Side-chain replacements in a minibinder against a Clostridium phage gp6-like connector protein

The target is the phage gp6-like head-tail connector protein from Clostridium.

Target sequence: MDLEQVKKFLRVDFSEDDTYITLLIDVAKEYIVDAVGKYDETSARYKLLLFNIVSTLYENRQYTIDRSNEKVAYTLKSIILQLQL

Starting binder sequence: SKEAKKMIDKQIDKMDKLLKKLEKEPTDENSQEFLMALAEAATPIILMKDKNYSDVYDEMAELADRFIDDEVDFDEFFEEIKELFEKLKAKR

This is the structural model for those sequences.
């Protein structure tokens, strides 16, 4: 997954969050594989699914920025589990 | 599944409202709101595994991807997405 493409979807044109967004992309891919069995980078529906998960997590970043790294990871996993079917 | 069908129907209603809002007020914020609603539909589309919906959805997603990458402008995006969305609604 291309970080710049995700940033365009999020409308983020600065680099300060690049490491965080990269983490969100990795977490989102793990969720997709766990939930539906695979992630297909060539498929538009899987790409938009990734964008949706990353955007949801990114919009919650003010709550995660104010917390320790351990709480950030826990929060992301909790959101991901609630989306899992 | 029956639950995925309900999710898609609900999401189509949300997308319809947002596309009408985008037509009246074609702002970057309203474009983003519609794109988010389109992206939210990916989960039930993937889980339902119904090609009647997923084929149309993929065309919409590919168009949205080109719009996000600045490969199509708003006027081209809006005209094409309206046509595809009518096809998606017709699958109900």
């Amino acid at each position: 997954m291309d970080l710049e493409q995700v940033k365009k979807f999020l409308r983020v044109d600065f680099s300060e969050d690049d490491t965080y967004i990269t983490l969100l992309i990795d977490v989102a891919k793990e969720y997709i594989v766990d939930a539906v069995g695979k992630y297909d980078e060539t498929s538009a529906r899987y790409k938009l699914l990734l964008f949706n998960i990353v955007s949801t997590l990114y919009e919650n970043r003010q709550y995660t920025i104010d917390r320790s790294n351990e709480k950030v990871a826990y929060t992301l996993k909790s959101i991901i589990l609630q989306l899992q079917l | 599944s029956k639950e995925a069908k309900k999710m898609i129907d609900k999401q189509i209603d949300k997308m319809d409202k947002l596309l009408k809002k985008l037509e009246k007020e074609p702002t970057d914020e309203n474009s983003q709101e519609f794109l988010m609603a389109l992206a939210e539909a990916a989960t039930p589309i993937i889980l339902m595994k119904d090609k009647n919906y997923s084929d149309v959805y993929d065309e919409m997603a590919e168009l949205a991807d080109r719009f996000i990458d600045d490969e199509v402008d708003f006027d081209e995006f809006f005209e094409e997405i309206k046509e595809l969305f009518e096809k998606l609604k017709a699958k109900r």

All structures and binding effects described here are computed, and none has been measured.

(1) With isoleucine in place of Leu38, the binder is expected to bind the target no differently. Leu38, in helix 2, rests against target Leu48, which isoleucine only grazes. The looser contact appears to cost little, and the parent sequence is kept.

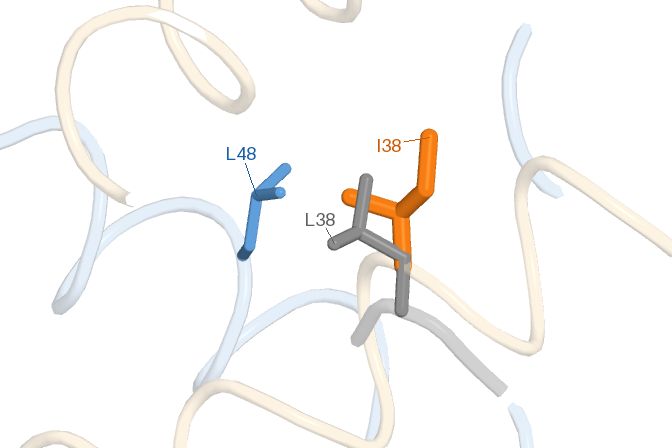
Isoleucine in place of Leu38 beside target Leu48, with the old side chain gray, the new one orange and target residues blue. The close-ups each come from a single predicted structure, whose polar contacts are dashed; the text goes by what most predictions agree on, which may be fewer bonds.

(2) The predicted outcome of leucine in place of Ala61 is a large destabilization of the complex. Ala61, in helix 3, sits against target Ala44 and Leu48. The mutant cannot be placed reliably on the target, which suggests too little room for leucine. Alanine stays.

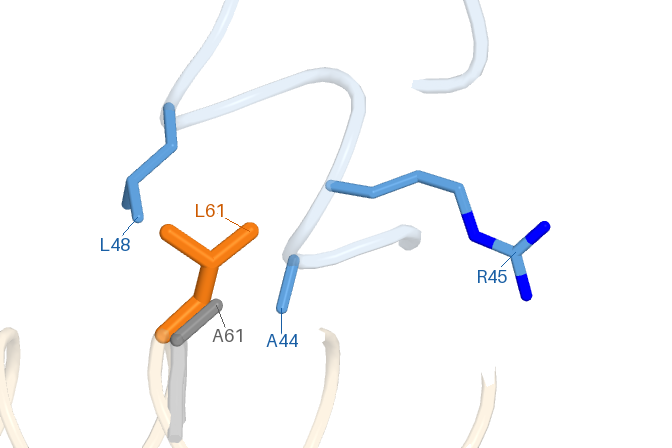
Leucine in place of Ala61, laid onto the parent pose, with target Ala44, Arg45 and Leu48.

(3) Leucine in place of Ile8, with glutamine in place of Thr43, gives a large predicted improvement. Binder position 8, in helix 1, makes no lasting target contact in either form. In helix 2, Thr43 only brushes target Leu49, whereas the longer glutamine reaches a hydrogen bond with target Tyr31. Binder Asp58 also gains a hydrogen bond to the backbone of target Arg45. Neither replacement can be credited alone, and both enter the parent sequence.

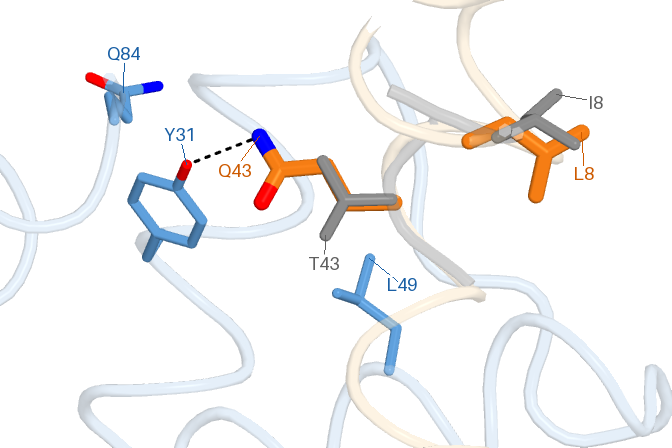
Glutamine in place of Thr43 and leucine in place of Ile8, with target Tyr31, Leu49 and Gln84.

(4) Given valine in place of Glu40, the binder is predicted to bind worse. Both side chains make only marginal contact with target Asn52 from helix 2, so the contacts do not explain the loss. Glutamate is retained.

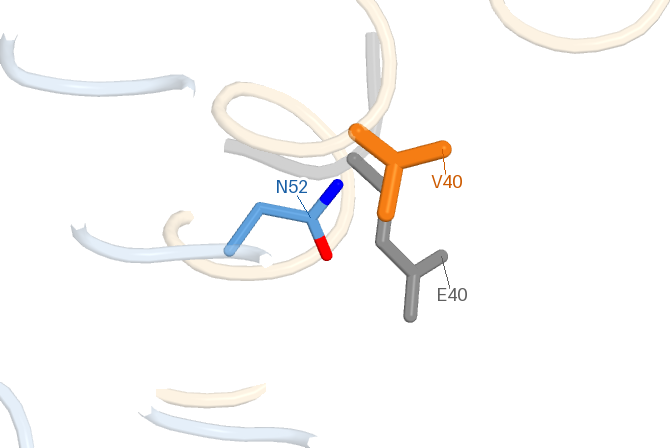
Valine in place of Glu40, with target Asn52.

(5) Histidine in place of Gln32 is predicted to stabilize the complex. Gln32, in helix 2, lies against target Arg11 and hydrogen-bonds to the backbone of target Phe9. Histidine gives up that bond but keeps the arginine contact, where its flat, largely neutral ring may fit better. This mutant becomes the parent sequence.

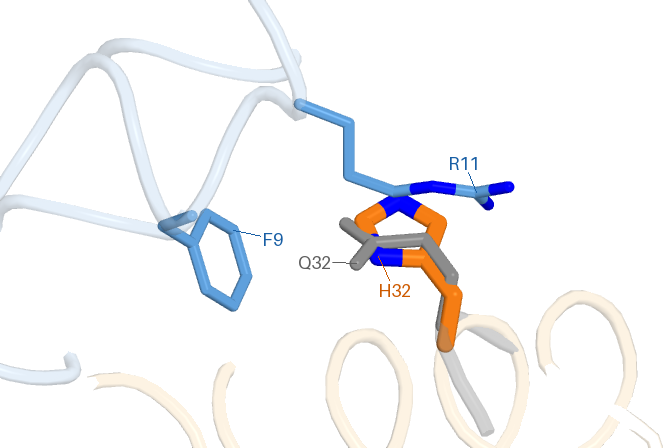
Histidine in place of Gln32, with target Phe9 and Arg11.

(6) Arginine in place of His32, with methionine in place of Ile68, is a large predicted regression. Arg32 still touches target Arg11 but brings a like charge close to it. In helix 3, Ile68 contacts target Lys8 and Phe9, while methionine contacts Phe9 and Phe51. Binder Asp65 also loses its packing against target Lys47. Repulsion is a plausible cause, although the replacements are not separated. Both are dropped.

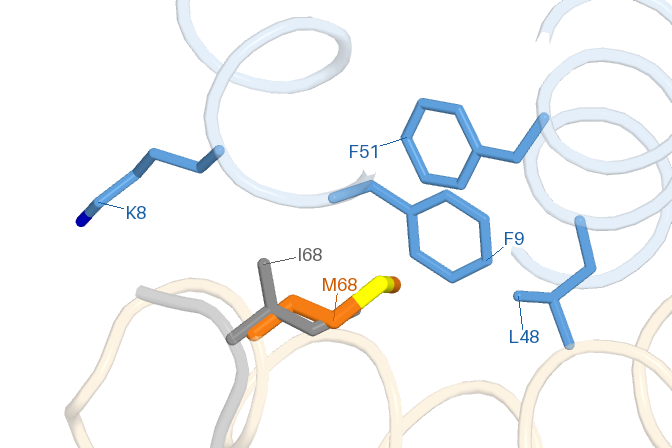
Methionine in place of Ile68, with target Lys8, Phe9, Leu48 and Phe51.

(7) If the binder carries glutamate in place of Asp28 and methionine in place of Ala61, it is expected to bind much worse. Asp28, in helix 2, lies at the edge of contact with target Arg11, and the mutant yields no dependable complex. Crowding at target Ala44 and Leu48 would agree with mutant 2, but a role for Glu28 is not excluded. The parent sequence stands.

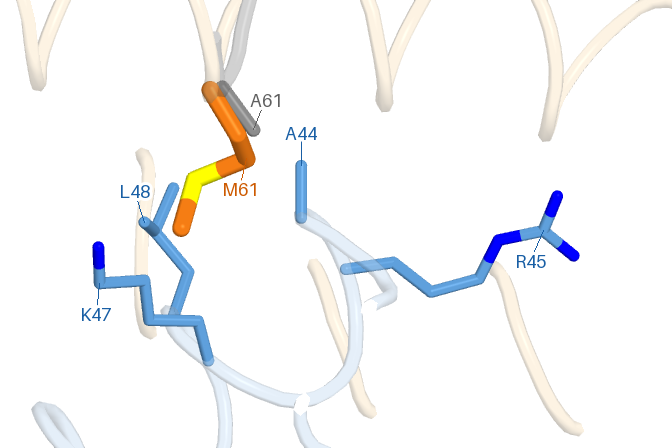
Methionine in place of Ala61, laid onto the parent pose, with target Ala44, Arg45, Lys47 and Leu48.

(8) The computed outcome of proline in place of Ile68 is a much less stable complex. Isoleucine covers target Lys8 and Phe9, whereas the mutant has no well-defined binding position. Proline offers less nonpolar reach and lacks a backbone amide hydrogen, so it may distort helix 3. It is not adopted.

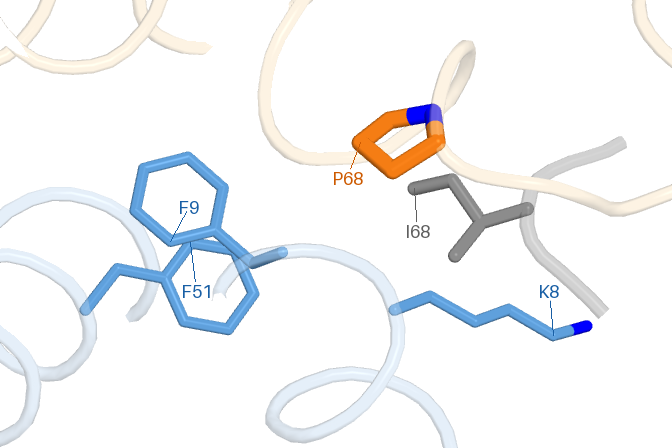
Proline in place of Ile68, with target Lys8, Phe9 and Phe51.

(9) Leucine in place of Asp65 is a predicted improvement on the parent sequence. Asp65, in helix 3, forms a salt bridge with target Lys47. Leucine forfeits it but nestles against target Ala44, Lys47 and Phe51. Lysine has a long hydrocarbon stem, so this patch is largely nonpolar, and covering it is probably worth more than the charge pair. Leu65 is carried forward.

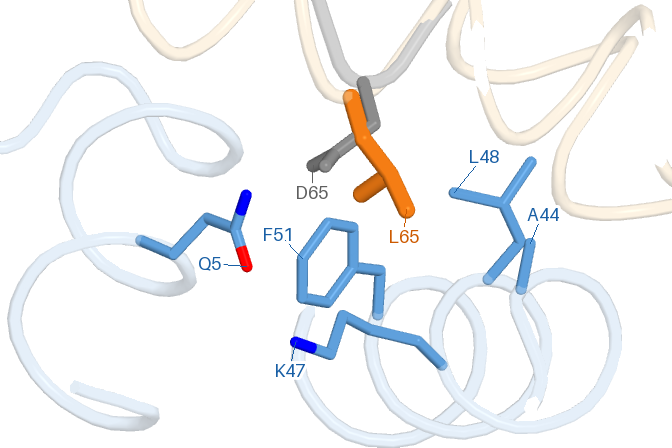
Leucine in place of Asp65, with target Gln5, Ala44, Lys47, Leu48 and Phe51.

(10) With glutamate in place of Ala42, the binder is predicted to bind much worse. Ala42, in helix 2, fits against target Leu48 and Leu49. Glutamate touches target Arg45 instead, and binder Ile46 loses target Val36 and Arg45. A larger, charged group seems unable to settle on the leucines, and new hydrogen bonds from binder His32 do not compensate. Alanine is kept.

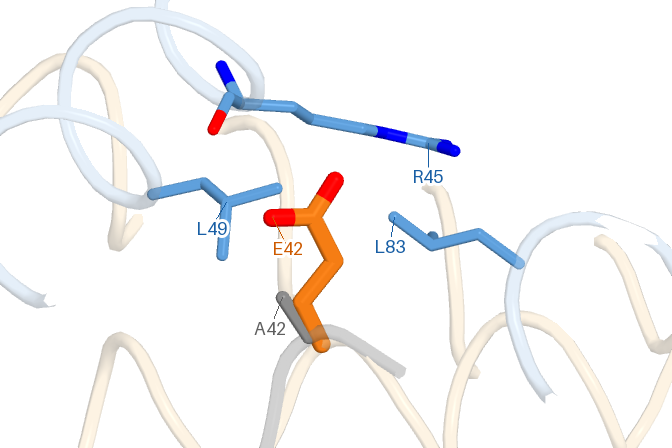
Glutamate in place of Ala42, with the old binder laid onto the new pose, near target Arg45, Leu49 and Leu83.

(11) Glutamine in place of Ser54 leaves the modelled stability of the complex essentially unchanged. Ser54, in helix 3, skims target Arg45, and glutamine lies more fully against it. The added contact may matter little because binder Tyr57 and Asp58 already engage that arginine. Serine remains.

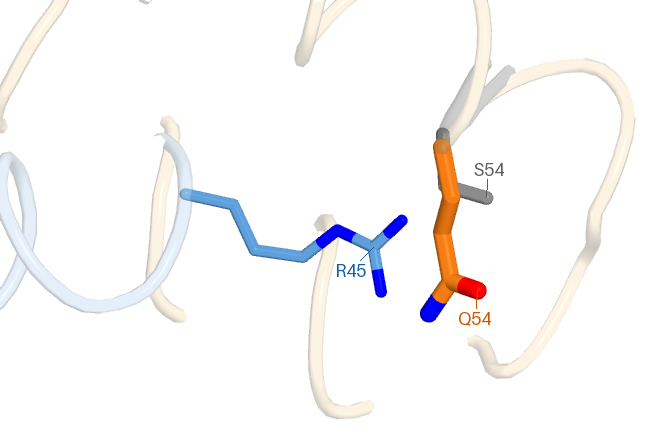
Glutamine in place of Ser54, with target Arg45.

(12) Aspartate in place of Glu40, with valine in place of Glu62, is a predicted regression. Asp40 gains a hydrogen bond to target Asn52, but Val62, in helix 3, largely gives up the glutamate's contact with target Ala44. Binder Ala42 also loses target Leu48, and binder Asp69 loses its salt bridge to target Lys8. These losses may outweigh the new bond, and neither replacement is kept.

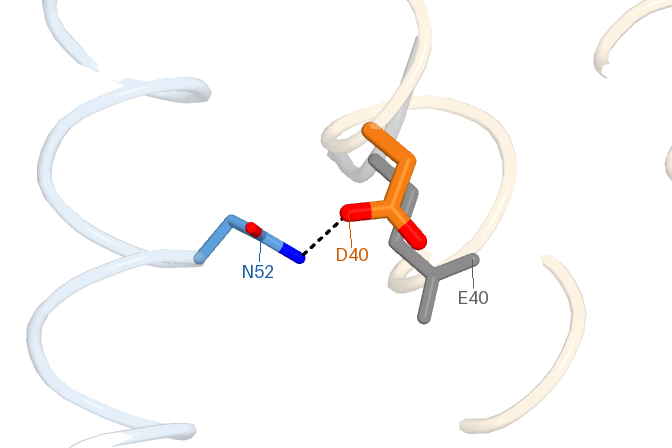
Aspartate in place of Glu40, with target Asn52.

(13) Given leucine in place of Ile45 and proline in place of Ala61, the binder is expected to bind worse. Binder position 45, in helix 2, only grazes target Arg45 in either form. Pro61 keeps target Ala44 and Leu48 and adds Arg45, but binder Ala39, Ala42 and Ile46 lose target Phe9, Leu48 and Leu49, respectively. The compact ring may fit at the cost of unseating helix 2, though its effect is not isolated. Both are discarded.

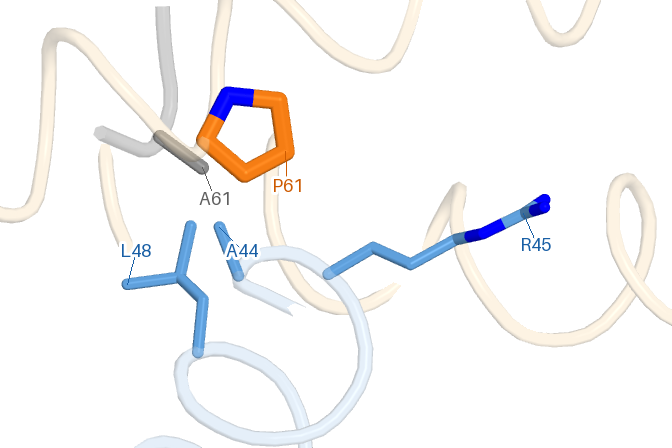
Proline in place of Ala61, with target Ala44, Arg45 and Leu48.

(14) The predicted outcome of glutamate in place of Ala61 is severe destabilization. No credible bound arrangement emerges. Although target Arg45 and Lys47 are nearby, glutamate would probably force both bulk and charge into the space that alanine fills against target Ala44 and Leu48. The parent sequence is unchanged.

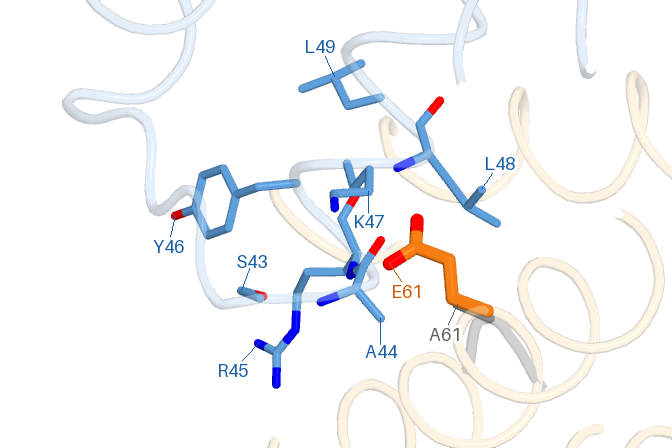
Glutamate in place of Ala61, laid onto the parent pose, with target residues Ser43 through Leu49.

(15) Lysine in place of Glu40, with valine in place of Leu65, shows no clear predicted change from the parent sequence. Lys40 meets target Asn52 more fully than glutamate does, while the shorter Val65 keeps target Lys47 but no longer reaches Ala44 or Phe51. A gain may offset a loss, or both effects may be small. Neither is carried forward.

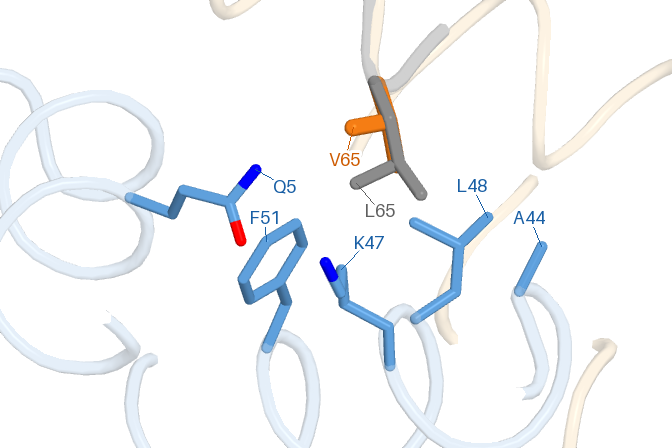
Valine in place of Leu65, with target Gln5, Ala44, Lys47, Leu48 and Phe51.

(16) If the binder has phenylalanine in place of Ala61 and asparagine in place of Asp69, it is predicted to bind much worse. Asp69, in helix 3, hydrogen-bonds to target Gln5 and forms a salt bridge with target Lys8. The mutant's position on the target is uncertain. Both the bulky ring and the missing charge could contribute, and both replacements are dropped.

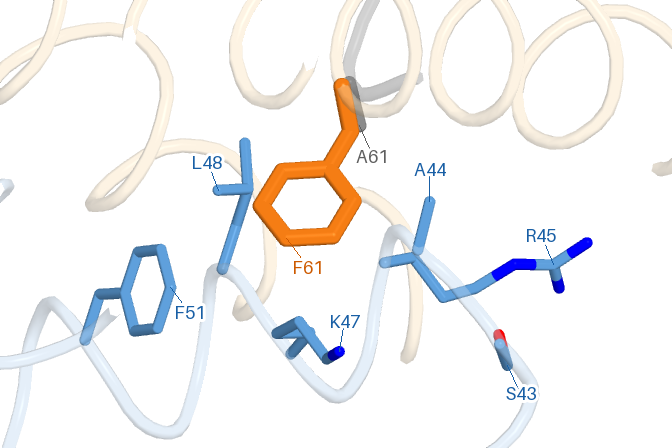
Phenylalanine in place of Ala61, laid onto the parent pose, with target Ala44, Arg45, Leu48 and neighbors.

(17) Asparagine in place of Ser54, with isoleucine in place of Ala61, is predicted to destabilize the complex greatly. Asn54 forms hydrogen bonds with target Arg45, and Ile61 still meets target Ala44 and Leu48. However, the binder shifts, and its Ala39 and Ala42 lose their contacts with target Phe9, Leu48 and Leu49 between them. The branched side chain may wedge the surfaces apart. The parent sequence is retained.

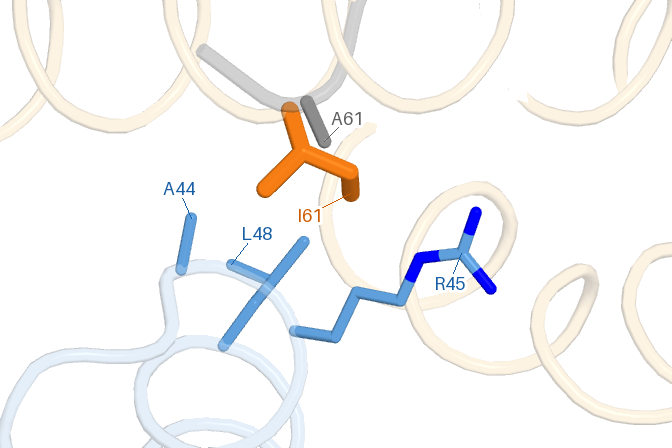
Isoleucine in place of Ala61, with the old binder laid onto the new pose, near target Ala44, Arg45 and Leu48.

(18) Leucine in place of Gln43, with aspartate in place of Ala61, is a large predicted regression. In the present parent sequence, Gln43 only brushes target Tyr31, Leu49 and Leu85, whereas Leu43 contacts target Ile79. Asp61 stays against target Ala44 and Leu48, a nonpolar setting for a charge. Binder helix 1 gains contact with target Leu83 while binder Leu38 and Ala42 lose target Leu48, suggesting a rearranged interface. Neither replacement is adopted.

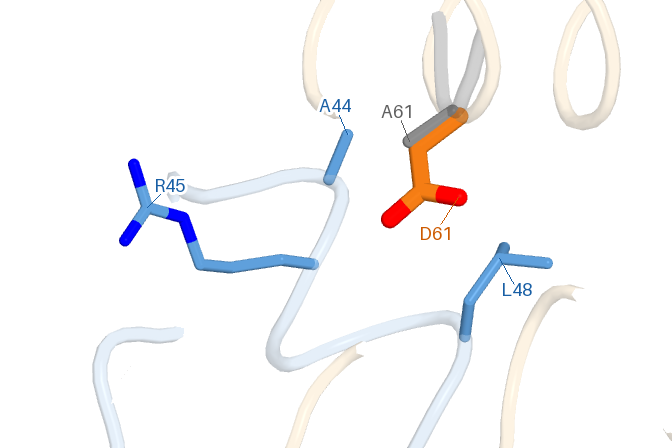
Aspartate in place of Ala61, with the old binder laid onto the new pose, near target Ala44, Arg45 and Leu48.

(19) With isoleucine in place of Glu40, the binder is expected to bind about as well as before. Contact with target Asn52 remains marginal, and binder Met36 takes over from Ala39 against target Phe9. The contacts do not show why isoleucine is tolerated when valine, in an earlier parent sequence, is not. Glutamate stays.

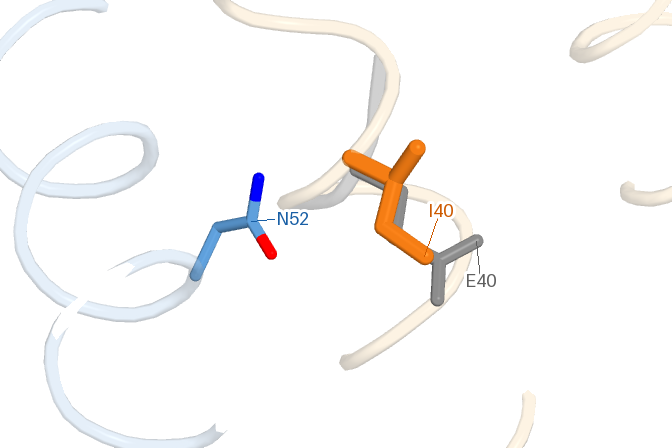
Isoleucine in place of Glu40, with target Asn52.

The best design overall is mutant 9, which carries Leu8, His32, Gln43 and Leu65. Its interface is modelled with confidence, and it is predicted to bind far better than the starting binder.

Final binder sequence: SKEAKKMLDKQIDKMDKLLKKLEKEPTDENSHEFLMALAEAAQPIILMKDKNYSDVYDEMAELALRFIDDEVDFDEFFEEIKELFEKLKAKR

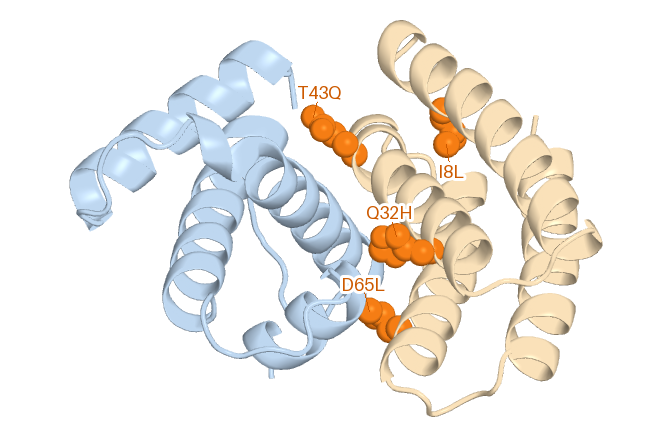
The whole final complex, with the target pale blue, the binder pale orange and side chains that differ from the start as orange spheres.

The predictions favor a close nonpolar fit of binder helices 2 and 3 around target Leu48 and Leu49. Binder Ala39, Ala42 and Ala61 provide small side chains at the center, and every mutant that enlarges position 42 or 61 is predicted to fare worse. Larger hydrophobic residues suit the surroundings: binder Leu38 on target Leu48, Ile46 and Leu47 on target Val36, Leu65 on target Ala44, Lys47 and Phe51, and Ile68 on target Phe9.

At the rim, the favored design pairs binder Glu29, Asp58 and Asp69 with target Arg11, Arg45 and Lys8, respectively. It also sets His32 against target Arg11 and has Gln43 near target Tyr31, while the replacements tried at binder positions 40 and 54 bring no gain. The predictions argue against bulk or charge at binder positions 42 and 61, proline in helix 3 and, less certainly, a positive charge facing target Arg11. Added hydrogen bonds do not rescue mutants that lose the central packing.